# A nanobody against staphylococcal nucleoside diphosphate kinase

Target, nucleoside diphosphate kinase from Staphylococcus: MERTFLMIKPDAVQRNLIGEIISRIEQKGLKIVGGKLMTVPQSLAEEHYSEHKSKPFYNNLIEFITSAPVFAMVVEAEDAVHISRHIIGKTNPSEATPGTIRGDLGLTVWKKHYSWI

Starting nanobody, the binder: QVQLVESGGGLVQAGGSLRLSCAASRSLLGFDVLGWYRQAPGKQRELVADIMSFGRTSYADSVKGRFTIARDNAKNTAYLQMNSLKPEDTAVYYCNAINFSHGITELWGQGTQVTVSS

Backbone model:
Amino acid sequence: MERTFLMIKPDAVQRNLIGEIISRIEQKGLKIVGGKLMTVPQSLAEEHYSEHKSKPFYNNLIEFITSAPVFAMVVEAEDAVHISRHIIGKTNPSEATPGTIRGDLGLTVWKKHYSWI
Amino acid sequence: QVQLVESGGGLVQAGGSLRLSCAASRSLLGFDVLGWYRQAPGKQRELVADIMSFGRTSYADSVKGRFTIARDNAKNTAYLQMNSLKPEDTAVYYCNAINFSHGITELWGQGTQVTVSS
């Protein structure tokens, strides 16, 4: 069994969409094996996005992920990374489902952080 | 492919106002950060204002109190309200949209000219 680390982004948490997003994750064949509502520490965000440190948007990126709570999850399936990337893998975020959820389901993939959960 | 199109630029007298619009060909709900940048002749492009998907805004010091960024998800449009315009605000203004899902997706508009005469 393979595990991957997903986060529900702050805007979806603010919109009370955690339950609906979890339901869709489970429907795609991912088993939730850990979860935590948390604010991402700045040092962790900076480590994760370190390759973008010279980009004009870097401060926005760090502020986005550290300024409001996320719902962090560890998910499990035989091909959990592939399923998660497929759910998120369209890099066209403007394809949000009308009236409900973003096209990426409000999700982002992180480096393995198994020590948190 | 998603495109961003700016409008609302033009010539205005100092002390006047303009409202820039940034229209997306698809929903703006999928973008984590929307921003306005500007570039004057011979200068580097600089961030003017941004708005995050959860509502937080920020502004360059040079425009605080004069400019307001907003988004209208129903119209798939971001706005920059520019009040108390100064000749120093003269530049091409660019809309920018960013998503942080798996990787980083960044989109730019073509720009709209703002000219502030004294």

The site combines a hydrophobic helical surface (target Phe57, Leu61 and Phe64) with polar and charged neighbors, including target Lys9, Asp11, Asn60, Glu63 and Arg102. All three of the binder's complementarity-determining loops, CDR1 to CDR3, reach it. Numbering runs sequentially along each chain and follows no antibody scheme.

Nothing here is measured: every structure and every effect on binding is a model's prediction. Each variant is built on the best design so far and compared with it, and all mutations are in the binder.

## The hydrophobic surface and its charged border

In p.Ile98Tyr, an aromatic ring replaces a CDR3 side chain that rests on target Phe57. The predicted binding outcome, relative to the starting design, is a loss. The tyrosine hydrogen-bonds to target His52 and lies against Lys55 and Phe57, but the pose shifts and binder Asp32, Val33 and Ser53 each give up a contact. The ring probably fits only by displacing the other loops.

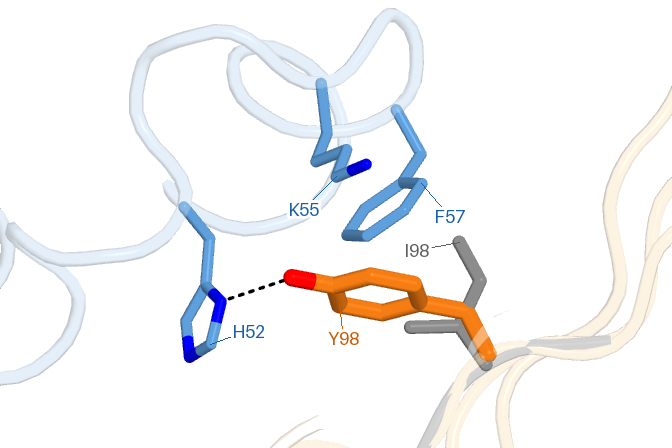
The p.Ile98Tyr site with target His52, Lys55 and Phe57 in blue, the new side chain in orange and the old one, laid onto the new pose, in gray. Each close-up shows one of several predicted models, with close polar atoms joined by dashes; the text counts only contacts that most of the models share.

The mutation p.Asp32Asn neutralizes a CDR1 residue that forms salt bridges with target Lys9 and Arg102, touches Phe64 and sits near the like-charged Asp11. Against the target, this form is predicted to perform on a par with the starting design. Asn32 keeps only Phe64, while a shifted pose lets binder Phe100 reach target Lys9 and Phe57. These contacts and the relief of repulsion may offset the lost bridges. The variant is not kept.

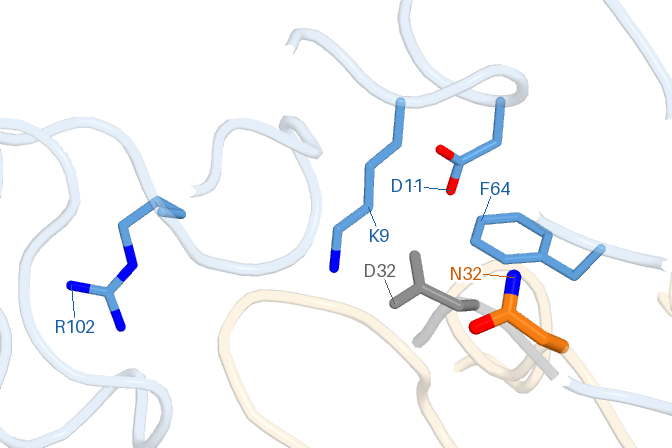
The p.Asp32Asn site with target Lys9, Asp11, Phe64 and Arg102.

The pair p.Ser53Thr and p.Ser101Phe enlarges two serines. Ser53 lies against target Asp11, and Ser101 hydrogen-bonds to target Lys9, Asp104 and the stretch from Leu107 to Val109. Together they are expected to weaken the complex greatly, and no reliable pose emerges. A phenyl ring cannot replace a hydroxyl's hydrogen bonds, though either mutation could be responsible.

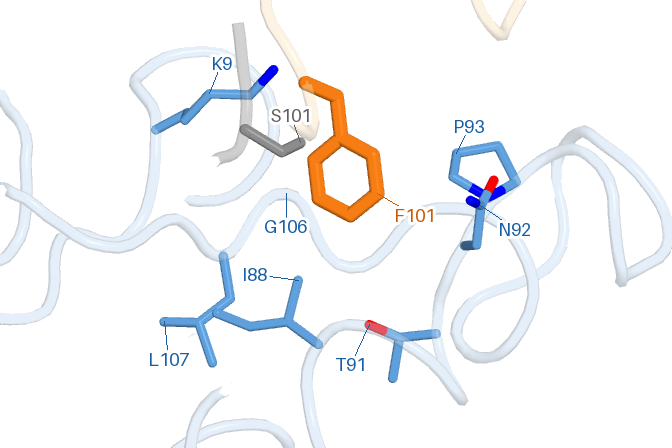
The p.Ser101Phe site with nearby target residues, including Lys9, Thr91 and Leu107.

With p.Phe54Asn, CDR2 gives up a ring that covers target Pro10, Asp11, Phe64 and Ser67. For binding, the computed result is a loss. Asn54 touches only Phe64, the pose moves, and binder Asn99 and Ser101 lose their hydrogen bonds to target Asp104. A small amide is probably unable to cover so broad a patch.

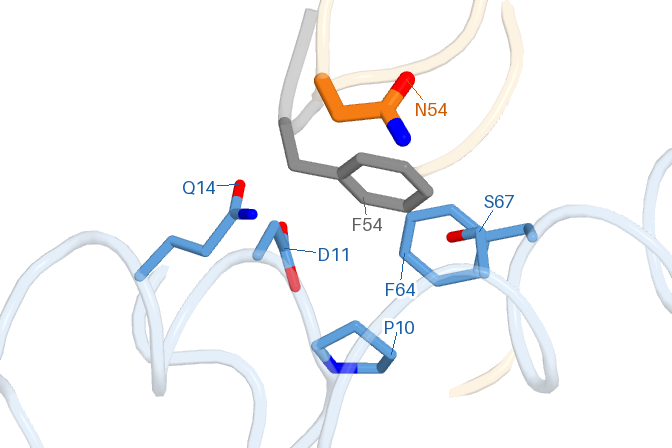
The p.Phe54Asn site with target Pro10, Asp11, Gln14, Phe64 and Ser67.

## CDR3 near target Arg102

The mutation p.Thr105Arg adds a positive charge at a position with no persistent target contact. The arginine form is modelled as binding about as well as the starting design. It finds no lasting partner either, which likely explains the indifference, and the threonine stays.

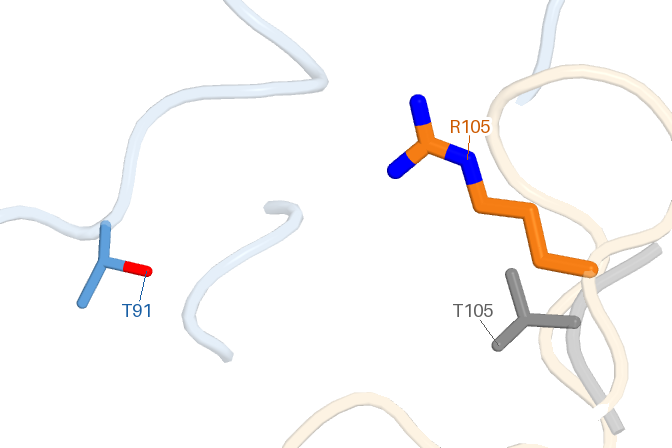
The p.Thr105Arg site with target Thr91.

In p.His102Asp, a carboxylate replaces a ring that leans on target Arg85 and Ile88. This mutation is expected to strengthen the complex. Binder Asp102 forms a salt bridge with target Arg102, and the pose adjusts: binder Ser58 bonds to target Glu63, and binder Phe100 reaches target Lys9 and Trp110, although the hydrogen bonds to target Asp104 disappear. An acid plausibly suits these basic surroundings better than histidine does. The mutation is carried forward.

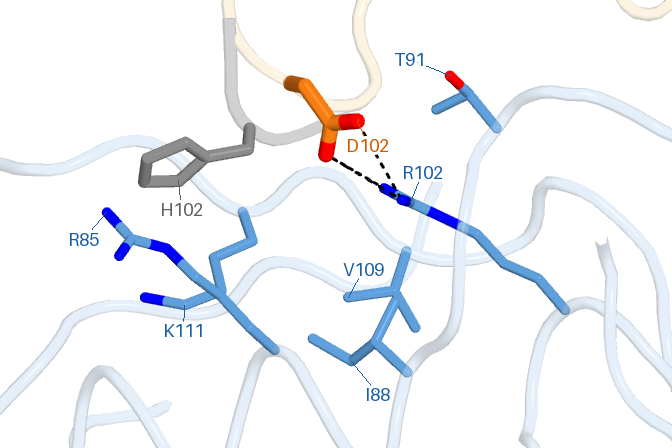
The p.His102Asp site with target Arg85, Ile88, Arg102 and their neighbors.

## Contacts around target Lys9 and Glu63

The pair p.Asp32Thr and p.Met52Leu alters two residues that touch target Phe64. Asp32 now has target Lys9 as its only salt-bridge partner, and Met52 also lies along target Glu63. The predicted outcome, against the best design so far, is a large loss, with no dependable pose. The missing charge or the branched leucine could be at fault, and this variant cannot separate them.

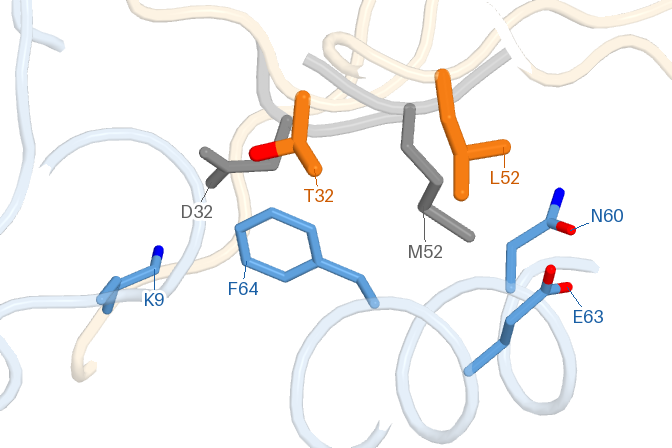
The p.Asp32Thr and p.Met52Leu sites with target Lys9, Asn60, Glu63 and Phe64.

In p.Ser58His, a ring replaces a serine that hydrogen-bonds to target Glu63. The histidine form is predicted to perform worse than the best design so far. The hydrogen bond survives, but binder Asp32 no longer packs against target Lys9, nor binder Ser53 against target Asp11. Other contacts form, so the cause is unclear.

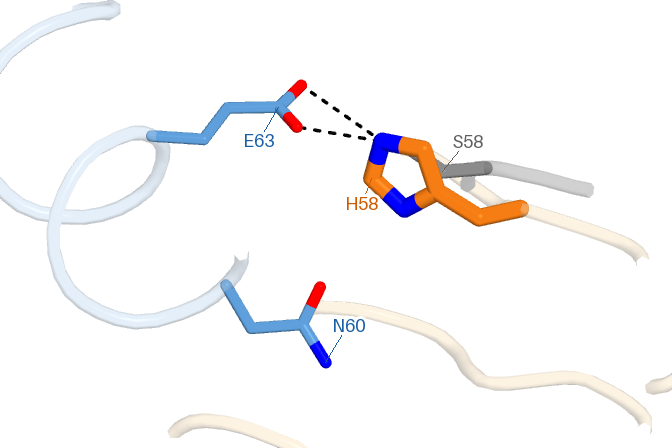
The p.Ser58His site with target Asn60 and Glu63.

The mutation p.Ser101Lys replaces a serine that now hydrogen-bonds to target Lys9 and pairs backbones with target Lys111. It is expected to weaken the complex severely, and the model cannot place the binder with confidence. A positive charge beside target Lys9 is probably unwelcome. Bulk may matter too, since the variant with phenylalanine here also lacks a reliable pose.

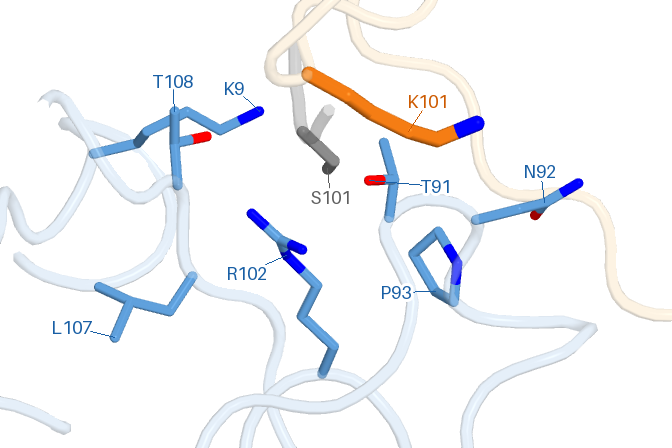
The p.Ser101Lys site with nearby target residues, including Lys9, Arg102 and Leu107.

## Along the target's helices

With p.Ile98Ala, a side chain now resting on target Phe57 and Asn60 shrinks to a methyl group. The computed binding outcome is a large loss. Ala98 holds no steady contact, the pose shifts, and binder Phe100 leaves target Trp110 while picking up Phe57. Taken with the tyrosine result, this suggests a space that needs filling but limits size.

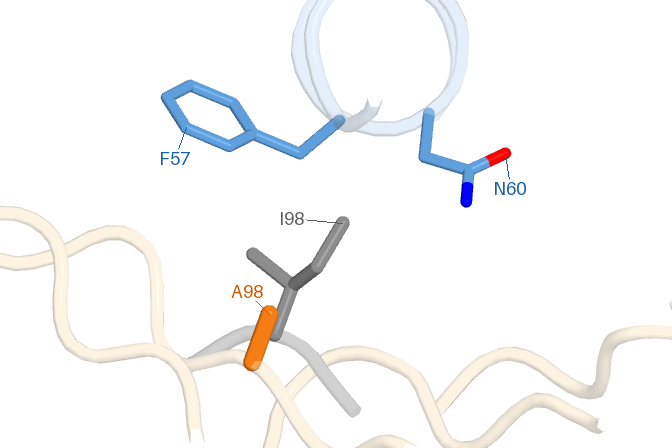
The p.Ile98Ala site with target Phe57 and Asn60.

The mutation p.Ser53Asp changes, on its own, the serine lying against target Asp11. This form is predicted to perform far worse than the best design so far, and it yields no trustworthy pose. Repulsion between adjacent carboxylates is a likely cause. Crowding may contribute, which would also fit the earlier variant containing threonine.

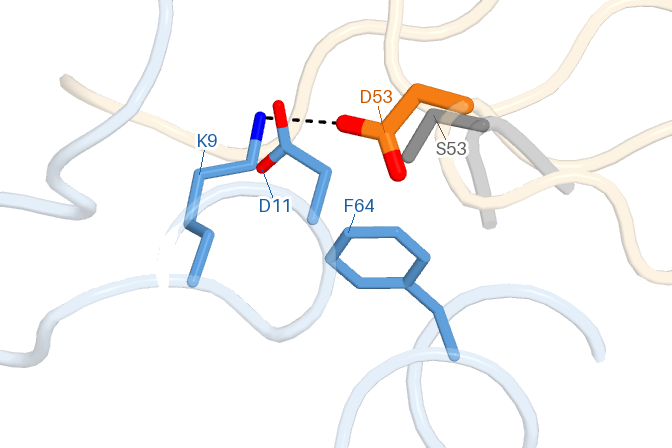
The p.Ser53Asp site with target Lys9, Asp11 and Phe64.

In p.Arg56Lys, the residue being replaced packs against target Glu63 and Ser67, forming a salt bridge with the first and a hydrogen bond with the second. The exchange is expected to strengthen the complex. Lys56 keeps both polar interactions while packing only on Ser67, and binder Leu29 gains target Leu107. The slimmer cation may let the binder settle better, though the contacts say little about why. The mutation is carried forward.

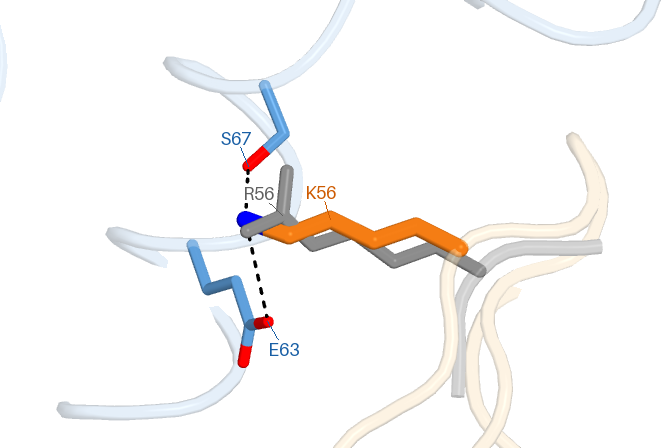
The p.Arg56Lys site with target Glu63 and Ser67.

## CDR1 and its neighbors

The pair p.Leu28Ser and p.Ile98Val trims a leucine touching target Pro93 and the isoleucine on target Phe57 and Asn60. The predicted effect on binding is a loss. Ser28 only grazes Pro93, Val98 keeps Phe57 alone, and binder Asp50 loses its hydrogen bond to target Asn60. Thinner packing at position 98 would agree with the alanine result, but neither mutation is isolated.

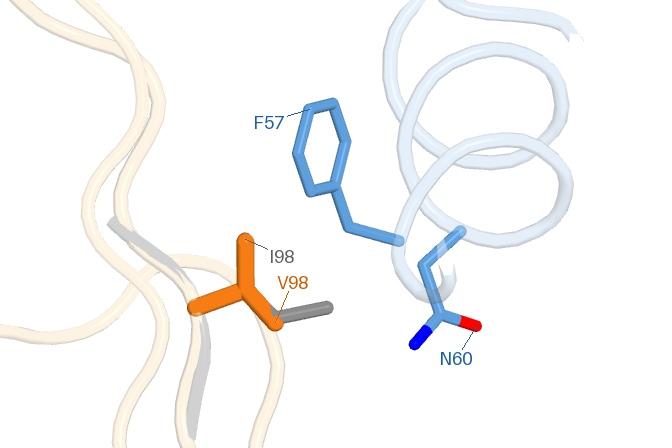
The p.Ile98Val site with target Phe57 and Asn60.

The mutation p.Asp32Asn returns in a binder that now carries Asp102 and Lys56, again replacing the acid that bridges to target Lys9 and touches Phe64. Here the asparagine form is modelled as performing far worse than the best design so far. Asn32 retains only Phe64, and as the pose shifts, binder Leu28 and Leu29 leave target Pro93 and Leu107. The same mutation is neutral in the starting design, so the present pose seems to depend more on the Lys9 bridge.

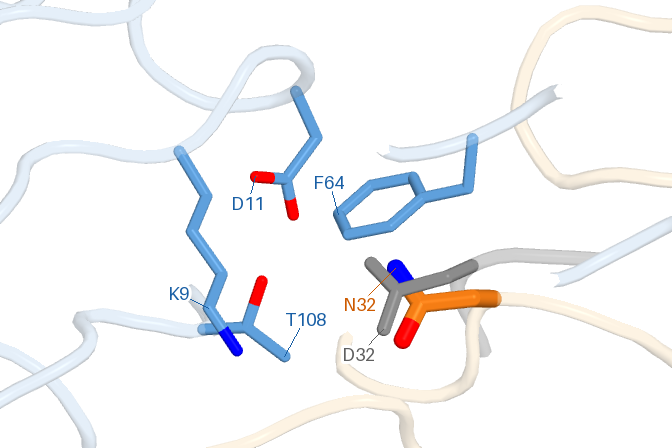
The p.Asp32Asn site with target Lys9, Asp11, Phe64 and Thr108.

With p.Val33Leu, a side chain that touches target Asn60 grows by one carbon. The change is expected to weaken the complex. Leu33 reaches target Phe57 as well, but the pose moves, binder Leu29 loses target Leu107, and binder Asp32 stops packing against target Lys9. The local gain probably comes at the expense of the rest of CDR1.

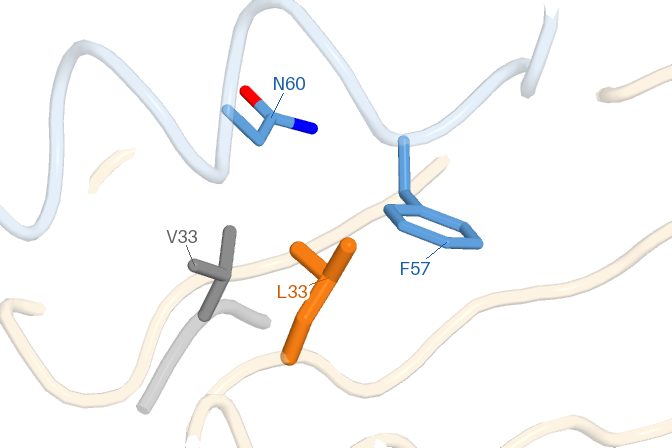
The p.Val33Leu site with target Phe57 and Asn60.

Combining p.Asp32Asn with p.Ile98Val alters both the salt bridge to target Lys9 and the packing on target Phe57 and Asn60. The computed outcome is a large loss. Asn32 scarcely reaches target Phe64, Val98 keeps only Phe57, and binder Leu28 and Leu29 again lose their partners in a shifted pose. The asparagine alone gives a similar picture, so it could account for the result.

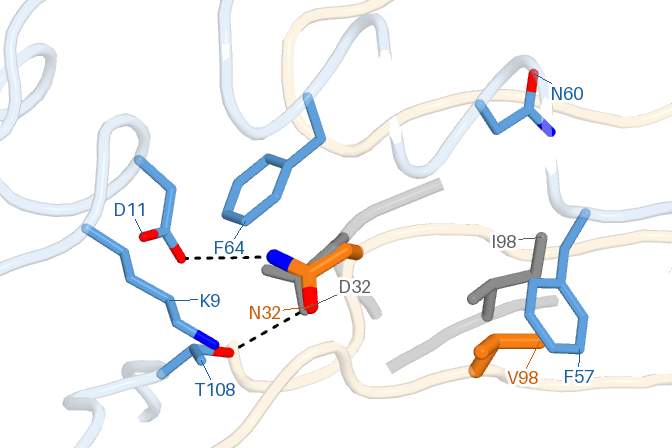
The p.Asp32Asn and p.Ile98Val sites with target Lys9, Asp11, Phe57, Asn60, Phe64 and Thr108.

The pair p.Leu29Ile and p.Phe54Lys changes a leucine on target Thr91 and Leu107 and the ring on target Pro10, Phe64, Ser67 and Ala68. This form is predicted to bind far worse than the best design so far, and no convincing pose is found. Losing the ring is a plausible cause, given the asparagine result at position 54, but the isoleucine may share the blame.

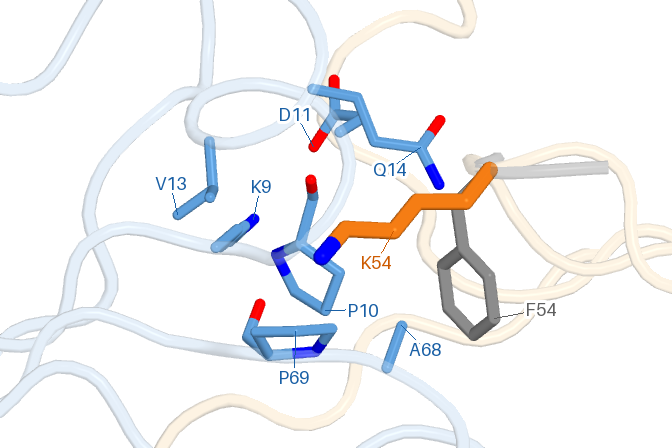
The p.Phe54Lys site, with the variant laid onto the earlier design's pose, near target residues including Pro10, Asp11, Gln14 and Ala68.

The pair p.Leu28Ala and p.Gly103Asn replaces the leucine on target Pro93 and a glycine that just brushes target Trp110. Together they are expected to strengthen the complex. Ala28 hardly meets Pro93 and Asn103 has no stable partner, but binder Leu29 gains target Ala96, and binder Phe54 adds target Asp11 and a backbone hydrogen bond to Gln14. Binder Ser101 loses its backbone bonds to target Arg102 and Lys111. The benefit appears indirect and cannot be assigned to either mutation. Both are kept.

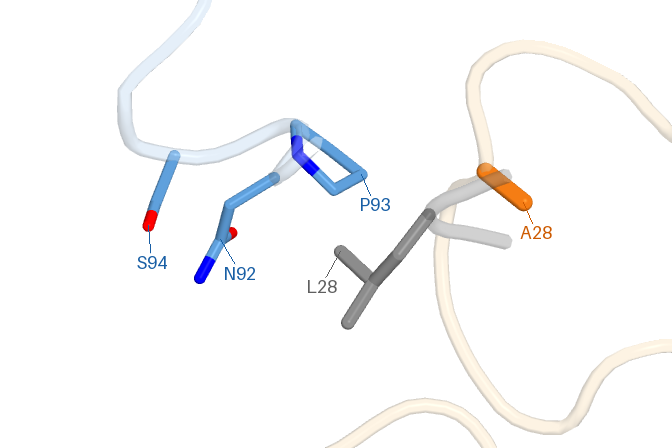
The p.Leu28Ala site with target Asn92, Pro93 and Ser94.

## The whole interface

The best design overall carries p.Leu28Ala, p.Arg56Lys, p.His102Asp and p.Gly103Asn. It is predicted to bind far better than the starting nanobody, with a confidently modelled interface.

Final sequence: QVQLVESGGGLVQAGGSLRLSCAASRSALGFDVLGWYRQAPGKQRELVADIMSFGKTSYADSVKGRFTIARDNAKNTAYLQMNSLKPEDTAVYYCNAINFSDNITELWGQGTQVTVSS

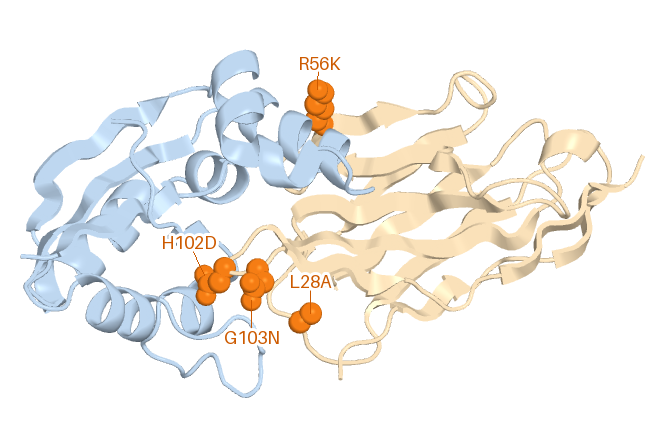
The final complex, with the target in pale blue, the binder in pale orange and side chains that differ from the start as orange spheres.

The predictions favor a binder that covers the target's hydrophobic surface with closely fitted side chains. Binder position 54 prefers a ring over target Pro10 and Phe64, position 98 a mid-sized aliphatic residue on target Phe57, and position 33 a compact valine against target Asn60. Binder Leu29, Met52, Phe100 and Ile104 complete the packing, although none is varied alone.

Around this core, the predictions favor complementary charges: acids at binder positions 32 and 102 for target Lys9 and Arg102, and lysine at binder position 56 for target Glu63. Serine is the preferred residue among those tried at binder positions 53, 58 and 101.

The modelled liabilities are an acid facing target Asp11, a bulky or positive side chain at binder position 101, a much larger or smaller one at 98, and loss of the ring at 54. Neutralizing binder Asp32 is also disfavored once Asp102 and Lys56 are present, so a mutation tolerated in one design needs checking again in the next.